# A nanobody against NADH-quinone oxidoreductase subunit F

The starting design was a 123-residue nanobody that sat across a helix and neighboring strands of its target, NADH-quinone oxidoreductase subunit F from Bacillota. All structures and binding effects here are model predictions, and experiments might show something different.

Target sequence, possibly one domain of the protein: MTIEICIGSSCYVKGSDKVVLLVKEILVKRGLDAKVELKGSFCMNACTQGIGVKINGKMIRLLDLDLAEKQLNFAIDEAMA

Starting design: QVQLVESGGGLVQAGGSLRLSCAASGRTSSVDEYAWFRQAPGKEREFVAAVNRDGSTYYADSVKGRFTISRDNAKNTVFLQMNSLKPEDTAVYYCAAIRMGPLSEPNPLRVYWGQGTQVTVSS

The predicted pose of the binder on its target:
Amino acid sequence: MTIEICIGSSCYVKGSDKVVLLVKEILVKRGLDAKVELKGSFCMNACTQGIGVKINGKMIRLLDLDLAEKQLNFAIDEAMA
Amino acid sequence: QVQLVESGGGLVQAGGSLRLSCAASGRTSSVDEYAWFRQAPGKEREFVAAVNRDGSTYYADSVKGRFTISRDNAKNTVFLQMNSLKPEDTAVYYCAAIRMGPLSEPNPLRVYWGQGTQVTVSS
């Protein structure tokens, strides 16, 4: 499983660094930290529509950091199904 | 650490071409993606082009078909070939790199920026 987190000057202001730490925490809790390839990428035009995360190439957008953990856990569960 | 040094900027007439280089040093084997950004006077820094570790590329709409990003892994160098230049391409061009370190690090994601190189396109 590959998870890419979009980083850019605009995305950094919107909390991309916090999303990275959240993904790290989720992977460690699940025992997946050695099995998942975590990567960074630069956002093209996606930062205005929330922080982008690709899981096995499927993009999700995190518009609200308060809901990000729930969204990430759901998307990771779907990728593992 | 990753250090990035841009070169190849200068003055060129509209319709002309210029090739920018970005020499990368340090922990370059862990870099996930290189990119070029640019900043014109009085404007926000904007994305231009990126090249992933696997060689895939993507571009801002304003430069598609005119600019080509590439990398030479043996030389740790990233290039931006700029063709059909327009006055609106005038900017300071910055090389950027993103790496994901080990998850044992407190902040595993790192973004690095060069000092920039001036490109001026005259009409």
């Amino acid at each position: 499983m590959t998870i890419e987190i979009c980083i850019g000057s605009s995305c950094y202001v919107k909390g991309s660094d916090k999303v990275v730490l959240l993904v790290k925490e989720i992977l460690v809790k699940r025992g997946l930290d050695a099995k998942v390839e975590l990567k960074g990428s630069f956002c093209m035009n996606a930062c205005t529509q929330g922080i982008g995360v690709k899981i096995n190439g499927k993009m999700i957008r995190l518009l609200d950091l308060d809901l990000a953990e729930k969204q990430l856990n759901f998307a990771i569960d779907e990728a593992m199904a | 650490q990753v250090q990035l040094v841009e070169s190849g900027g200068g003055l060129v007439q509209a319709g002309g071409s210029l090739r920018l280089s970005c020499a990368a040093s340090g922990r370059t084997s862990s870099v996930d993606e290189y990119a070029w950004f640019r900043q014109a006077p009085g404007k926000e820094r904007e994305f231009v082009a990126a090249v992933n570790r696997d060689g895939s590329t993507y571009y801002a709409d304003s430069v598609k078909g005119r600019f080509t990003i590439s990398r030479d892994n043996a030389k740790n160098t990233v290039f931006l070939q700029m063709n059909s230049l327009k006055p609106e391409d005038t900017a300071v061009y910055y090389c950027a790199a993103i790496r994901m370190g080990p998850l044992s690090e407190p902040n595993p994601l790192r973004v690095y920026w060069g000092q920039g190189t001036q490109v001026t396109v005259s009409s």

Numbering is sequential along each chain and follows no antibody scheme. The binder surrounded target F42 with E33 and A35 of CDR1, framework F37, and A96, I98 and V111 of CDR3. Binder D32 and E33 hydrogen-bonded to the backbone of target G40 and F42, respectively. CDR3 also covered target I7 and reached along the target helix to V20 and K24.

## The rim and the strand contacts

Trial 1 made S104T in CDR3, where the serine only grazed target K24. With this mutation, the predicted verdict for binding was no real change. Threonine grazed the same lysine, so its extra methyl group probably had little to rest against. The starting design was kept.

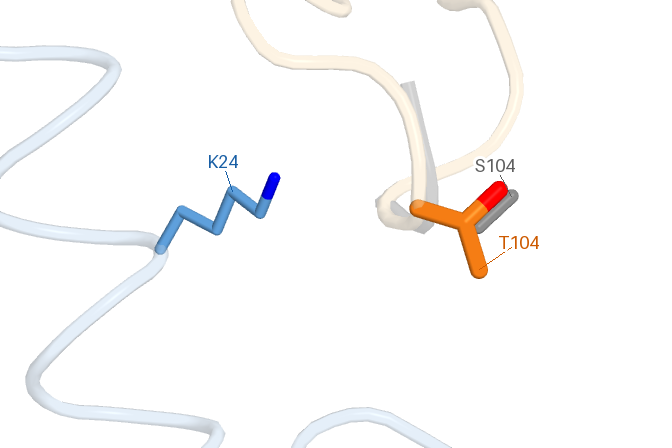
Binder S104T beside target K24, with the old side chain in gray, the new one in orange and the target in blue. Only one of the repeated predictions is pictured each time, with dashes for its possible hydrogen bonds; the text goes by what most predictions agree on, which may be fewer bonds.

Trial 2 combined D32Y in CDR1 with N107I in CDR3. Binder D32 lay against target K39 and bonded to the G40 backbone, while binder N107 brushed target L21. The pair was predicted to be roughly neutral for affinity and was not kept. The tyrosine had no lasting contact, and the isoleucine stayed peripheral. The hydrogen bond to the target F42 backbone passed from binder E33 to N52, and binder A50 met F42, which may have offset the losses.

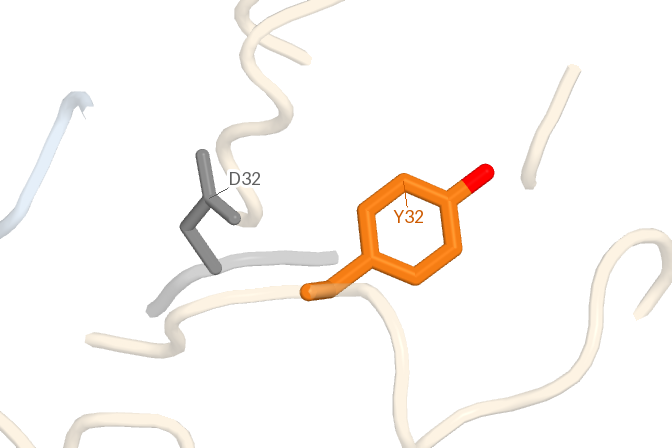
Binder D32Y, with the old binder laid onto the new pose and no target residue near enough to draw.

Trial 3 paired E33M in CDR1 with P106D in CDR3. The glutamate touched target S41 and F42 and bonded to the latter's backbone, and the proline skimmed target L21. Against the best design so far, predicted binding was weaker. The variant could not be placed reliably on the target. Methionine cannot reproduce a carboxylate's hydrogen bonding, and losing a proline can loosen a loop, so either mutation may have contributed.

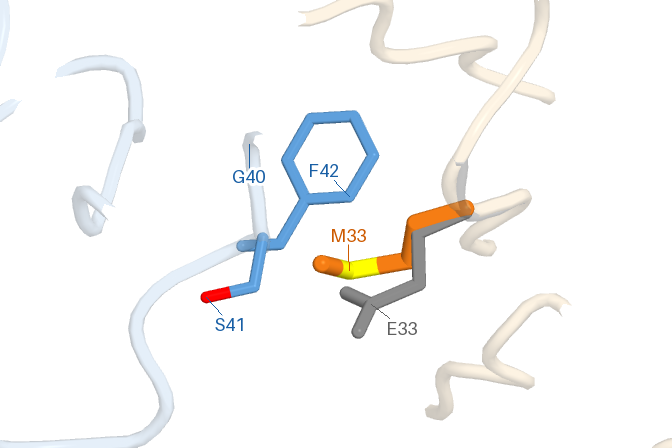
Binder E33M laid onto the earlier design's pose, with target G40, S41 and F42.

Trial 4 made Y59V in CDR2, at a tyrosine in slight contact with target M44. The modelled complex was likely no tighter or looser than before. Valine made no persistent contact, and binder V111 slipped off target I7. The ring had apparently contributed little, and the mutation was set aside.

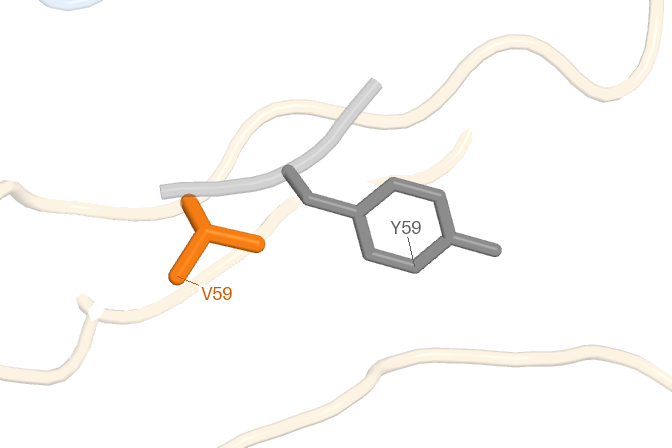
Binder Y59V, with no target residue close enough to be shown.

Trial 5 introduced N52E in CDR2 and I98F in CDR3. The asparagine lightly touched target E4 and K39, while the isoleucine nestled among target I7, G40, S41 and F42. The combination was computed to be unfavorable for binding. No dependable pose emerged. A phenyl ring may have crowded the strand, or the new glutamate may have been repelled by target E4, and this trial could not separate the two.

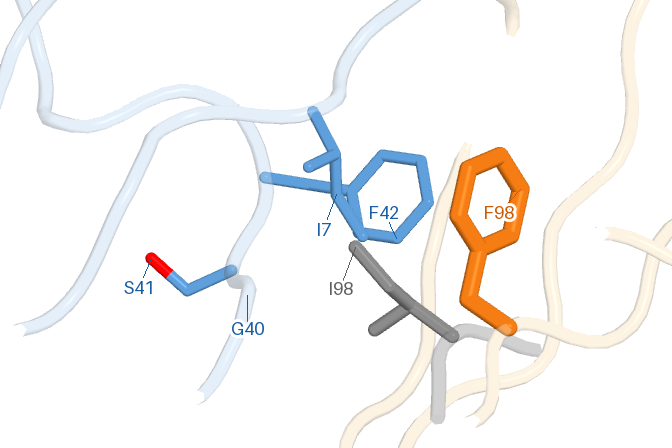
Binder I98F with target I7, G40, S41 and F42.

## Around target F42 and V20

Trial 6 made A96S at the base of CDR3, where alanine touched target F42. With serine there, the prediction for binding was about the same, and the mutation was not kept. Serine had no stable contact, and the binder shifted. Its D32 left target K39 and G40 for F42, while its E33 gained hydrogen bonds to target S9. The new contacts may have balanced the lost ones.

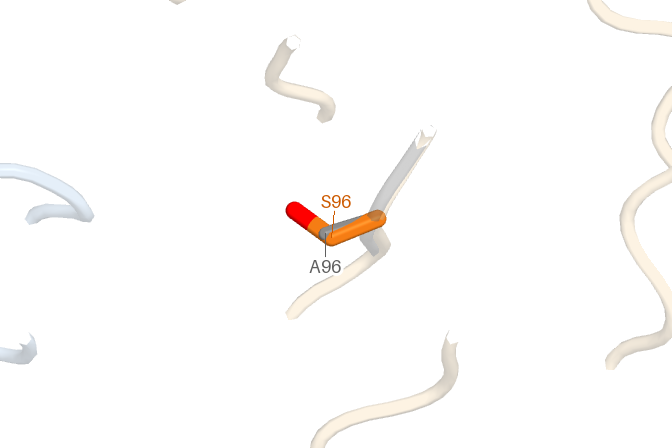
Binder A96S, with the old binder laid onto the new pose and no target residue within drawing range.

Trial 7 made L109E in CDR3, replacing a leucine that rested on target I7 and V20. The substitution reduced predicted affinity. Its pose was uncertain, but a likely cost was stripping water from a carboxylate to set it against nonpolar side chains.

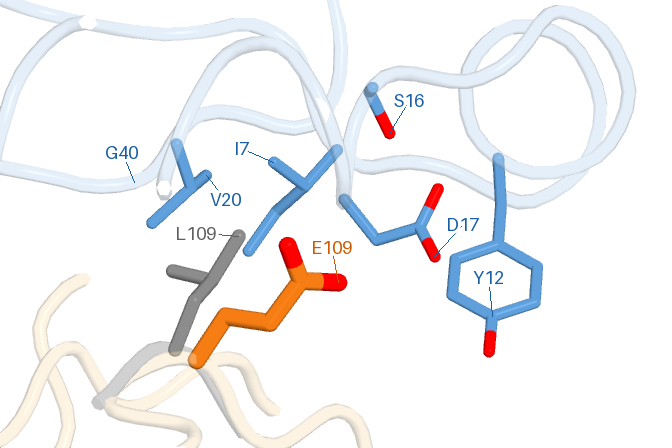
Binder L109E with target I7, Y12, S16, D17, V20 and G40.

Trial 8 made A35L in CDR1, where the alanine's methyl group met target F42. Compared with the best design so far, modelled binding was far weaker. No trustworthy placement was found. Although leucine suits an aromatic neighbor chemically, there was probably no room for it.

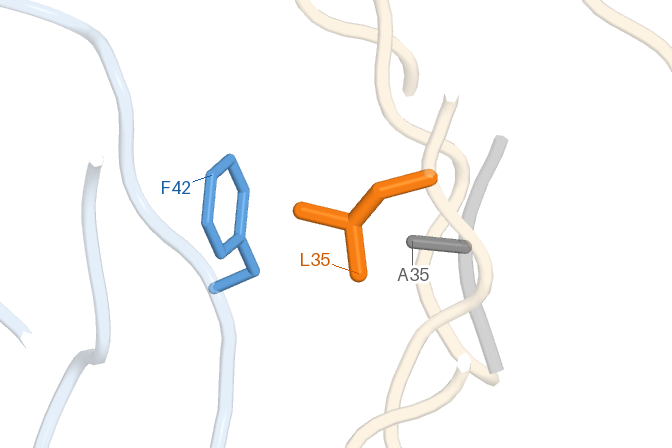
Binder A35L beside target F42.

Trial 9 combined Y59T with L109F. The CDR2 tyrosine had grazed target M44, and the CDR3 leucine had covered target I7 and V20. The predicted complex was about as tight as before, so neither mutation was carried forward. Threonine made no lasting contact, whereas phenylalanine kept the leucine's partners and added target K39 and G40. Elsewhere, new hydrogen bonds reached target E4 and K54, but binder M100 lost target V20 and other CDR3 packing fell away. The ring seemed to be accommodated at some cost to its neighbors.

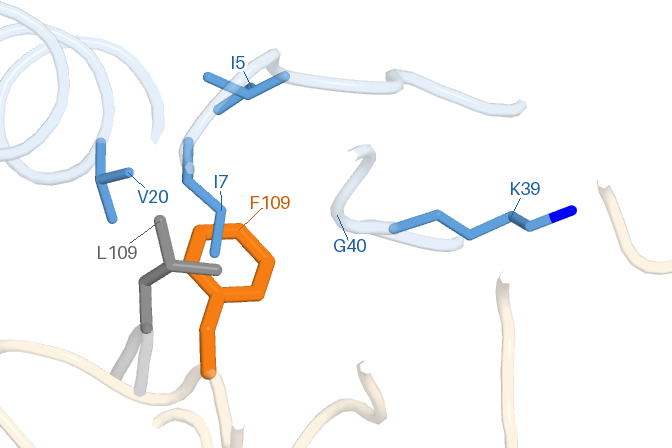
Binder L109F with target I5, I7, V20, K39 and G40.

Trial 10 made A35Y, again replacing the CDR1 alanine against target F42. The mutation was predicted to be strongly unfavorable for binding. Like leucine, tyrosine left the binder without a reliable pose, consistent with a space too small for either.

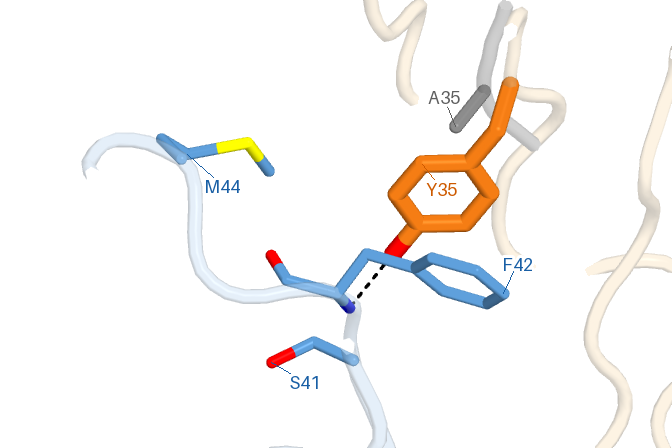
Binder A35Y with target S41, F42 and M44.

Trial 11 made M100Y in CDR3, where methionine bridged target V20 on the helix and L38 and K39 on the strand. With tyrosine introduced, the computed verdict was a large impairment of binding. The new contacts could not be assigned with confidence. A flexible methionine can plausibly follow a groove that a rigid ring cannot.

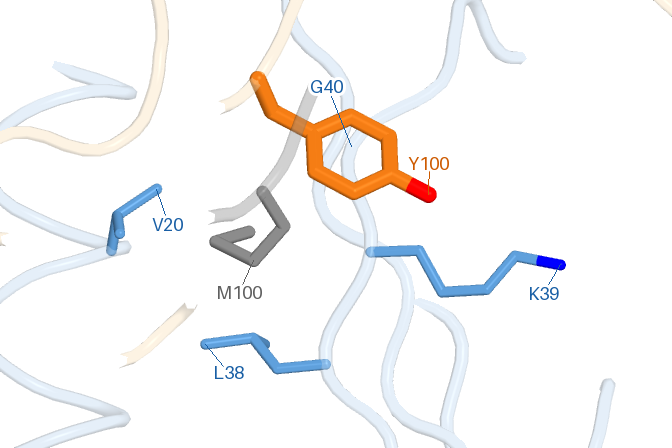
Binder M100Y with target V20, L38, K39 and G40.

## CDR3 along the target helix

Trial 12, still built on the starting design, paired Y58N in CDR2 with V111H in CDR3. The tyrosine had no persistent target contact, and the valine touched target I7 and F42. Together the substitutions greatly enhanced predicted affinity, and this became the best design so far.

Binder N58 only brushed target M44, while binder H111 lay against target I7 and V13. Binder P108 now met target D17, and binder L109 gave up target I7 but formed a backbone hydrogen bond to D17. Binder N52 also bonded to target K39. Histidine may have helped seat CDR3 along the helix, but neither mutation was tested alone, so the credit belongs to the pair. Both were carried forward.

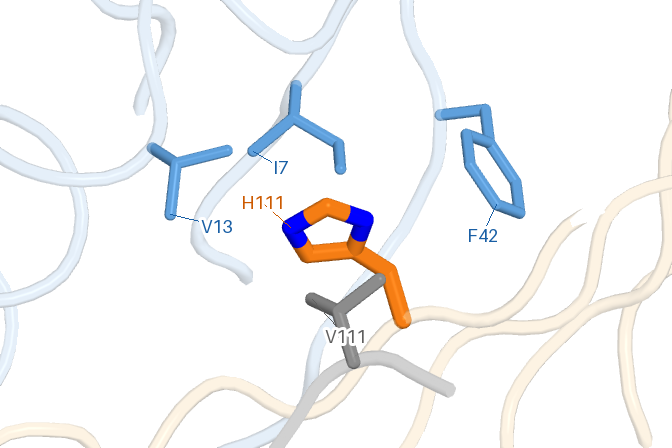
Binder V111H with target I7, V13 and F42.

Trial 13 made L103K in CDR3, at a leucine that now leaned on target K24 and L38. Relative to the best design so far, predicted binding was weaker. The lysine made a backbone hydrogen bond to target K24 but lost the leucine's packing, and binder P108 and L109 lost their hold on target D17. A positive charge beside the target's lysine may have unsettled the loop.

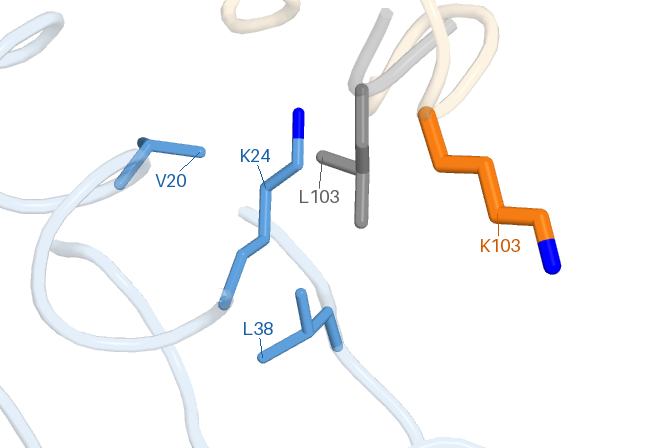
Binder L103K with target V20, K24 and L38.

Trial 14 combined A35T with L109P. The alanine touched target F42, and the leucine now contacted target I5, S16 and V20 while its backbone bonded to D17. The modelled complex was likely far looser. No reliable pose was obtained, and either mutation could have been responsible. Proline lacks a backbone NH to donate to an aspartate, and threonine added bulk where larger residues had already fared poorly.

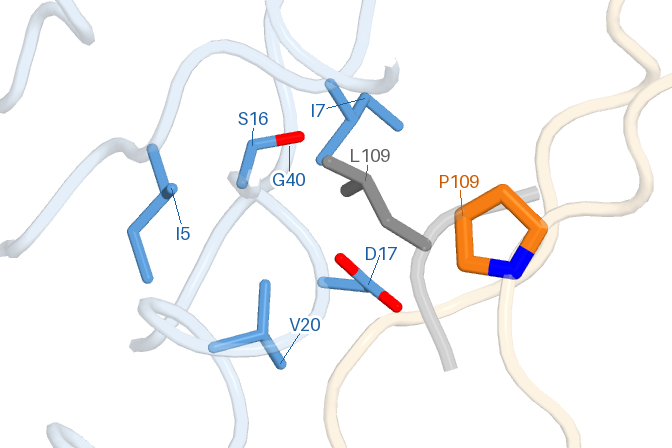
Binder L109P with target I5, I7, S16, D17, V20 and G40.

## The target strands and the middle of CDR3

Trial 15 paired D32E with I98V. The aspartate held target K39 and the G40 backbone, and the isoleucine spanned target I7 and G40 through F42. The pair was computed to be highly unfavorable for binding. The pose shifted, leaving both new residues touching only target I7, and binder E33 traded its bond to target F42 for bonds to S9. One carbon added and another removed seemed enough to disturb the alignment with the strand, though their separate effects remained unknown.

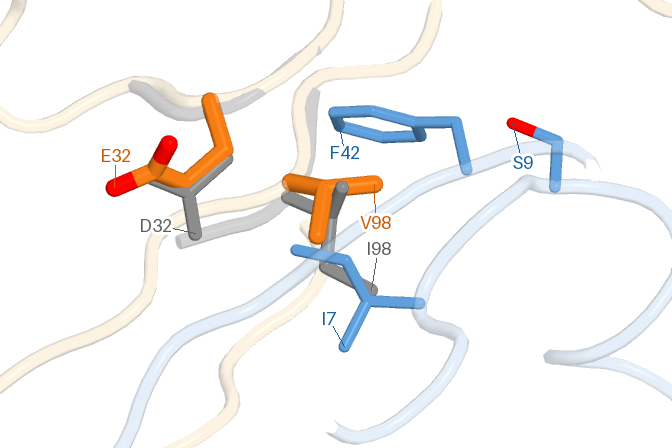
Binder I98V and D32E with target I7, S9 and F42, the old binder laid onto the new pose.

Trial 16 made P106A and P108L in CDR3. Binder P106 skimmed target D17 and L21, whereas binder P108 sat against target D17, V20 and L21. With both mutations, predicted binding was severely impaired. The binder's position was unresolved. Prolines restrict the backbone, so removing both may have cost the loop the shape that matched the helix.

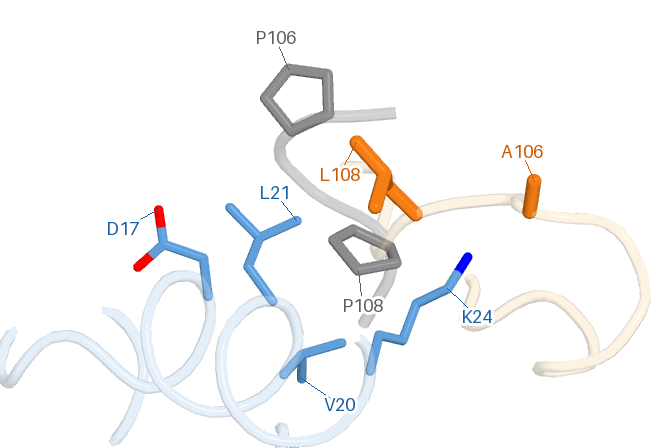
Binder P108L and P106A with target D17, V20, L21 and K24.

Trial 17 made I98L alone, at the isoleucine lying among target I7, G40, S41 and F42. The substitution sharply reduced predicted affinity. Leucine kept the same partners, so its own contacts did not explain the result. However, binder D32 lost target K39 and G40, and binder N52 lost its bond to K39. Moving the side chain's branch point may have displaced these polar contacts.

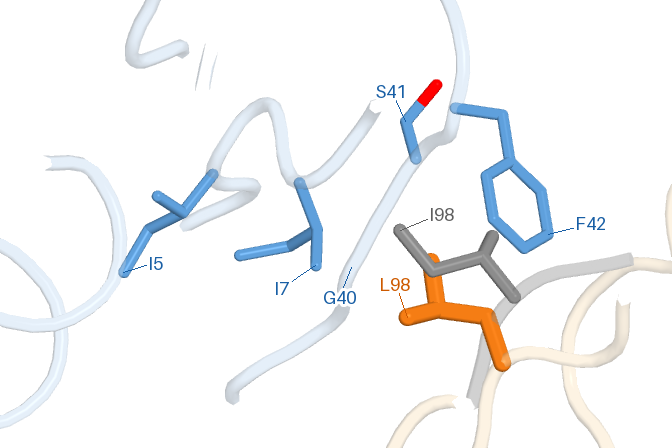
Binder I98L with target I5, I7, G40, S41 and F42.

Trial 18 made P108S, replacing the proline that rested on target D17, V20 and L21. Against the best design so far, computed binding was far weaker. Serine held no lasting contact, and the binder adopted a different pose. The proline ring probably supplied both a compact nonpolar surface and a constraint on the loop.

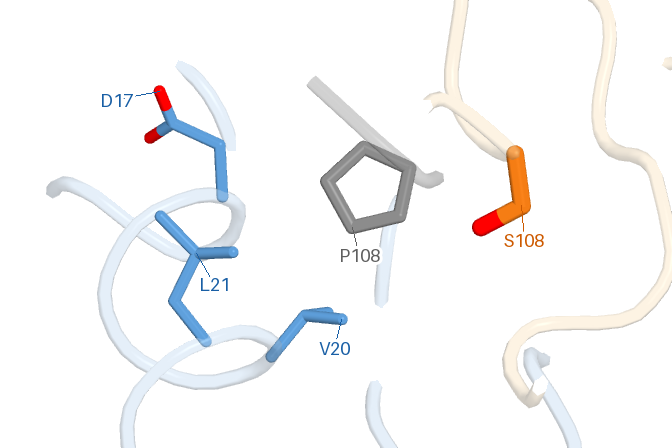
Binder P108S with target D17, V20 and L21.

Trial 19 made E105T in CDR3, where glutamate only grazed target L21. The predicted complex was likely tighter than with the best design so far, and the mutation was kept. Threonine grazed the same residue, so direct contacts did not explain the gain. Removing a negative charge from the vicinity of target D17, or altering the loop's preferred shape, may have helped.

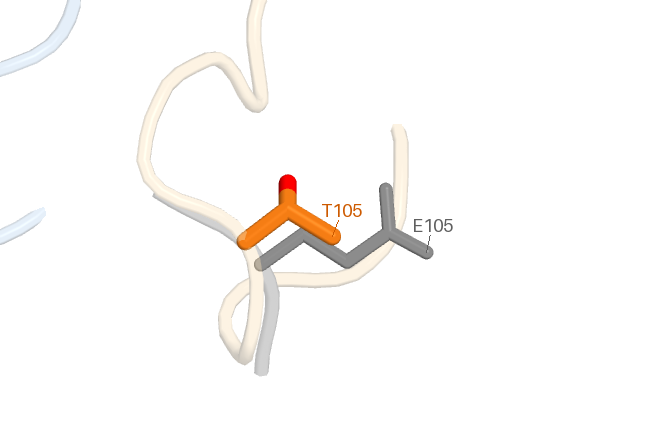
Binder E105T, with no target residue near enough to draw.

## The whole interface

The overall best design carried Y58N, E105T and V111H. It was predicted to bind far better than the starting design, with moderate confidence in its modelled interface.

Final design: QVQLVESGGGLVQAGGSLRLSCAASGRTSSVDEYAWFRQAPGKEREFVAAVNRDGSTNYADSVKGRFTISRDNAKNTVFLQMNSLKPEDTAVYYCAAIRMGPLSTPNPLRHYWGQGTQVTVSS

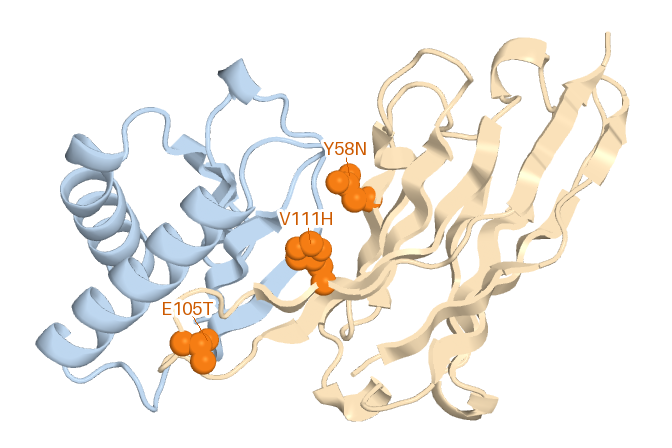
The final complex, with the target in pale blue, the binder in pale orange and the side chains changed by Y58N, E105T and V111H as orange spheres.

The predictions favored a closely fitted nonpolar surface around target F42, formed by binder A35, F37, F47, A96 and I98. Position 35 appeared to need a very small side chain, and position 98 the particular shape of isoleucine. Beside them, binder D32, E33 and N52 supplied hydrogen bonds to the target strands, although some neutral variants did without the one from D32.

Along the target helix, the predictions favored flexible methionine at binder position 100, leucine at 103, proline at 108, and a hydrophobic residue at 109 with its backbone NH available for target D17. Binder H111 against target I7 and V13 was favored in combination with binder N58, and threonine was preferred to glutamate at 105. Binder positions 59 and 104 were largely indifferent to the mutations tried.

The changes to avoid, by these predictions, were extra bulk at binder position 35, an aromatic ring at 100, charge at 103 or 109, and loss of the proline at 108. At position 98, even a swap as conservative as leucine was strongly disfavored.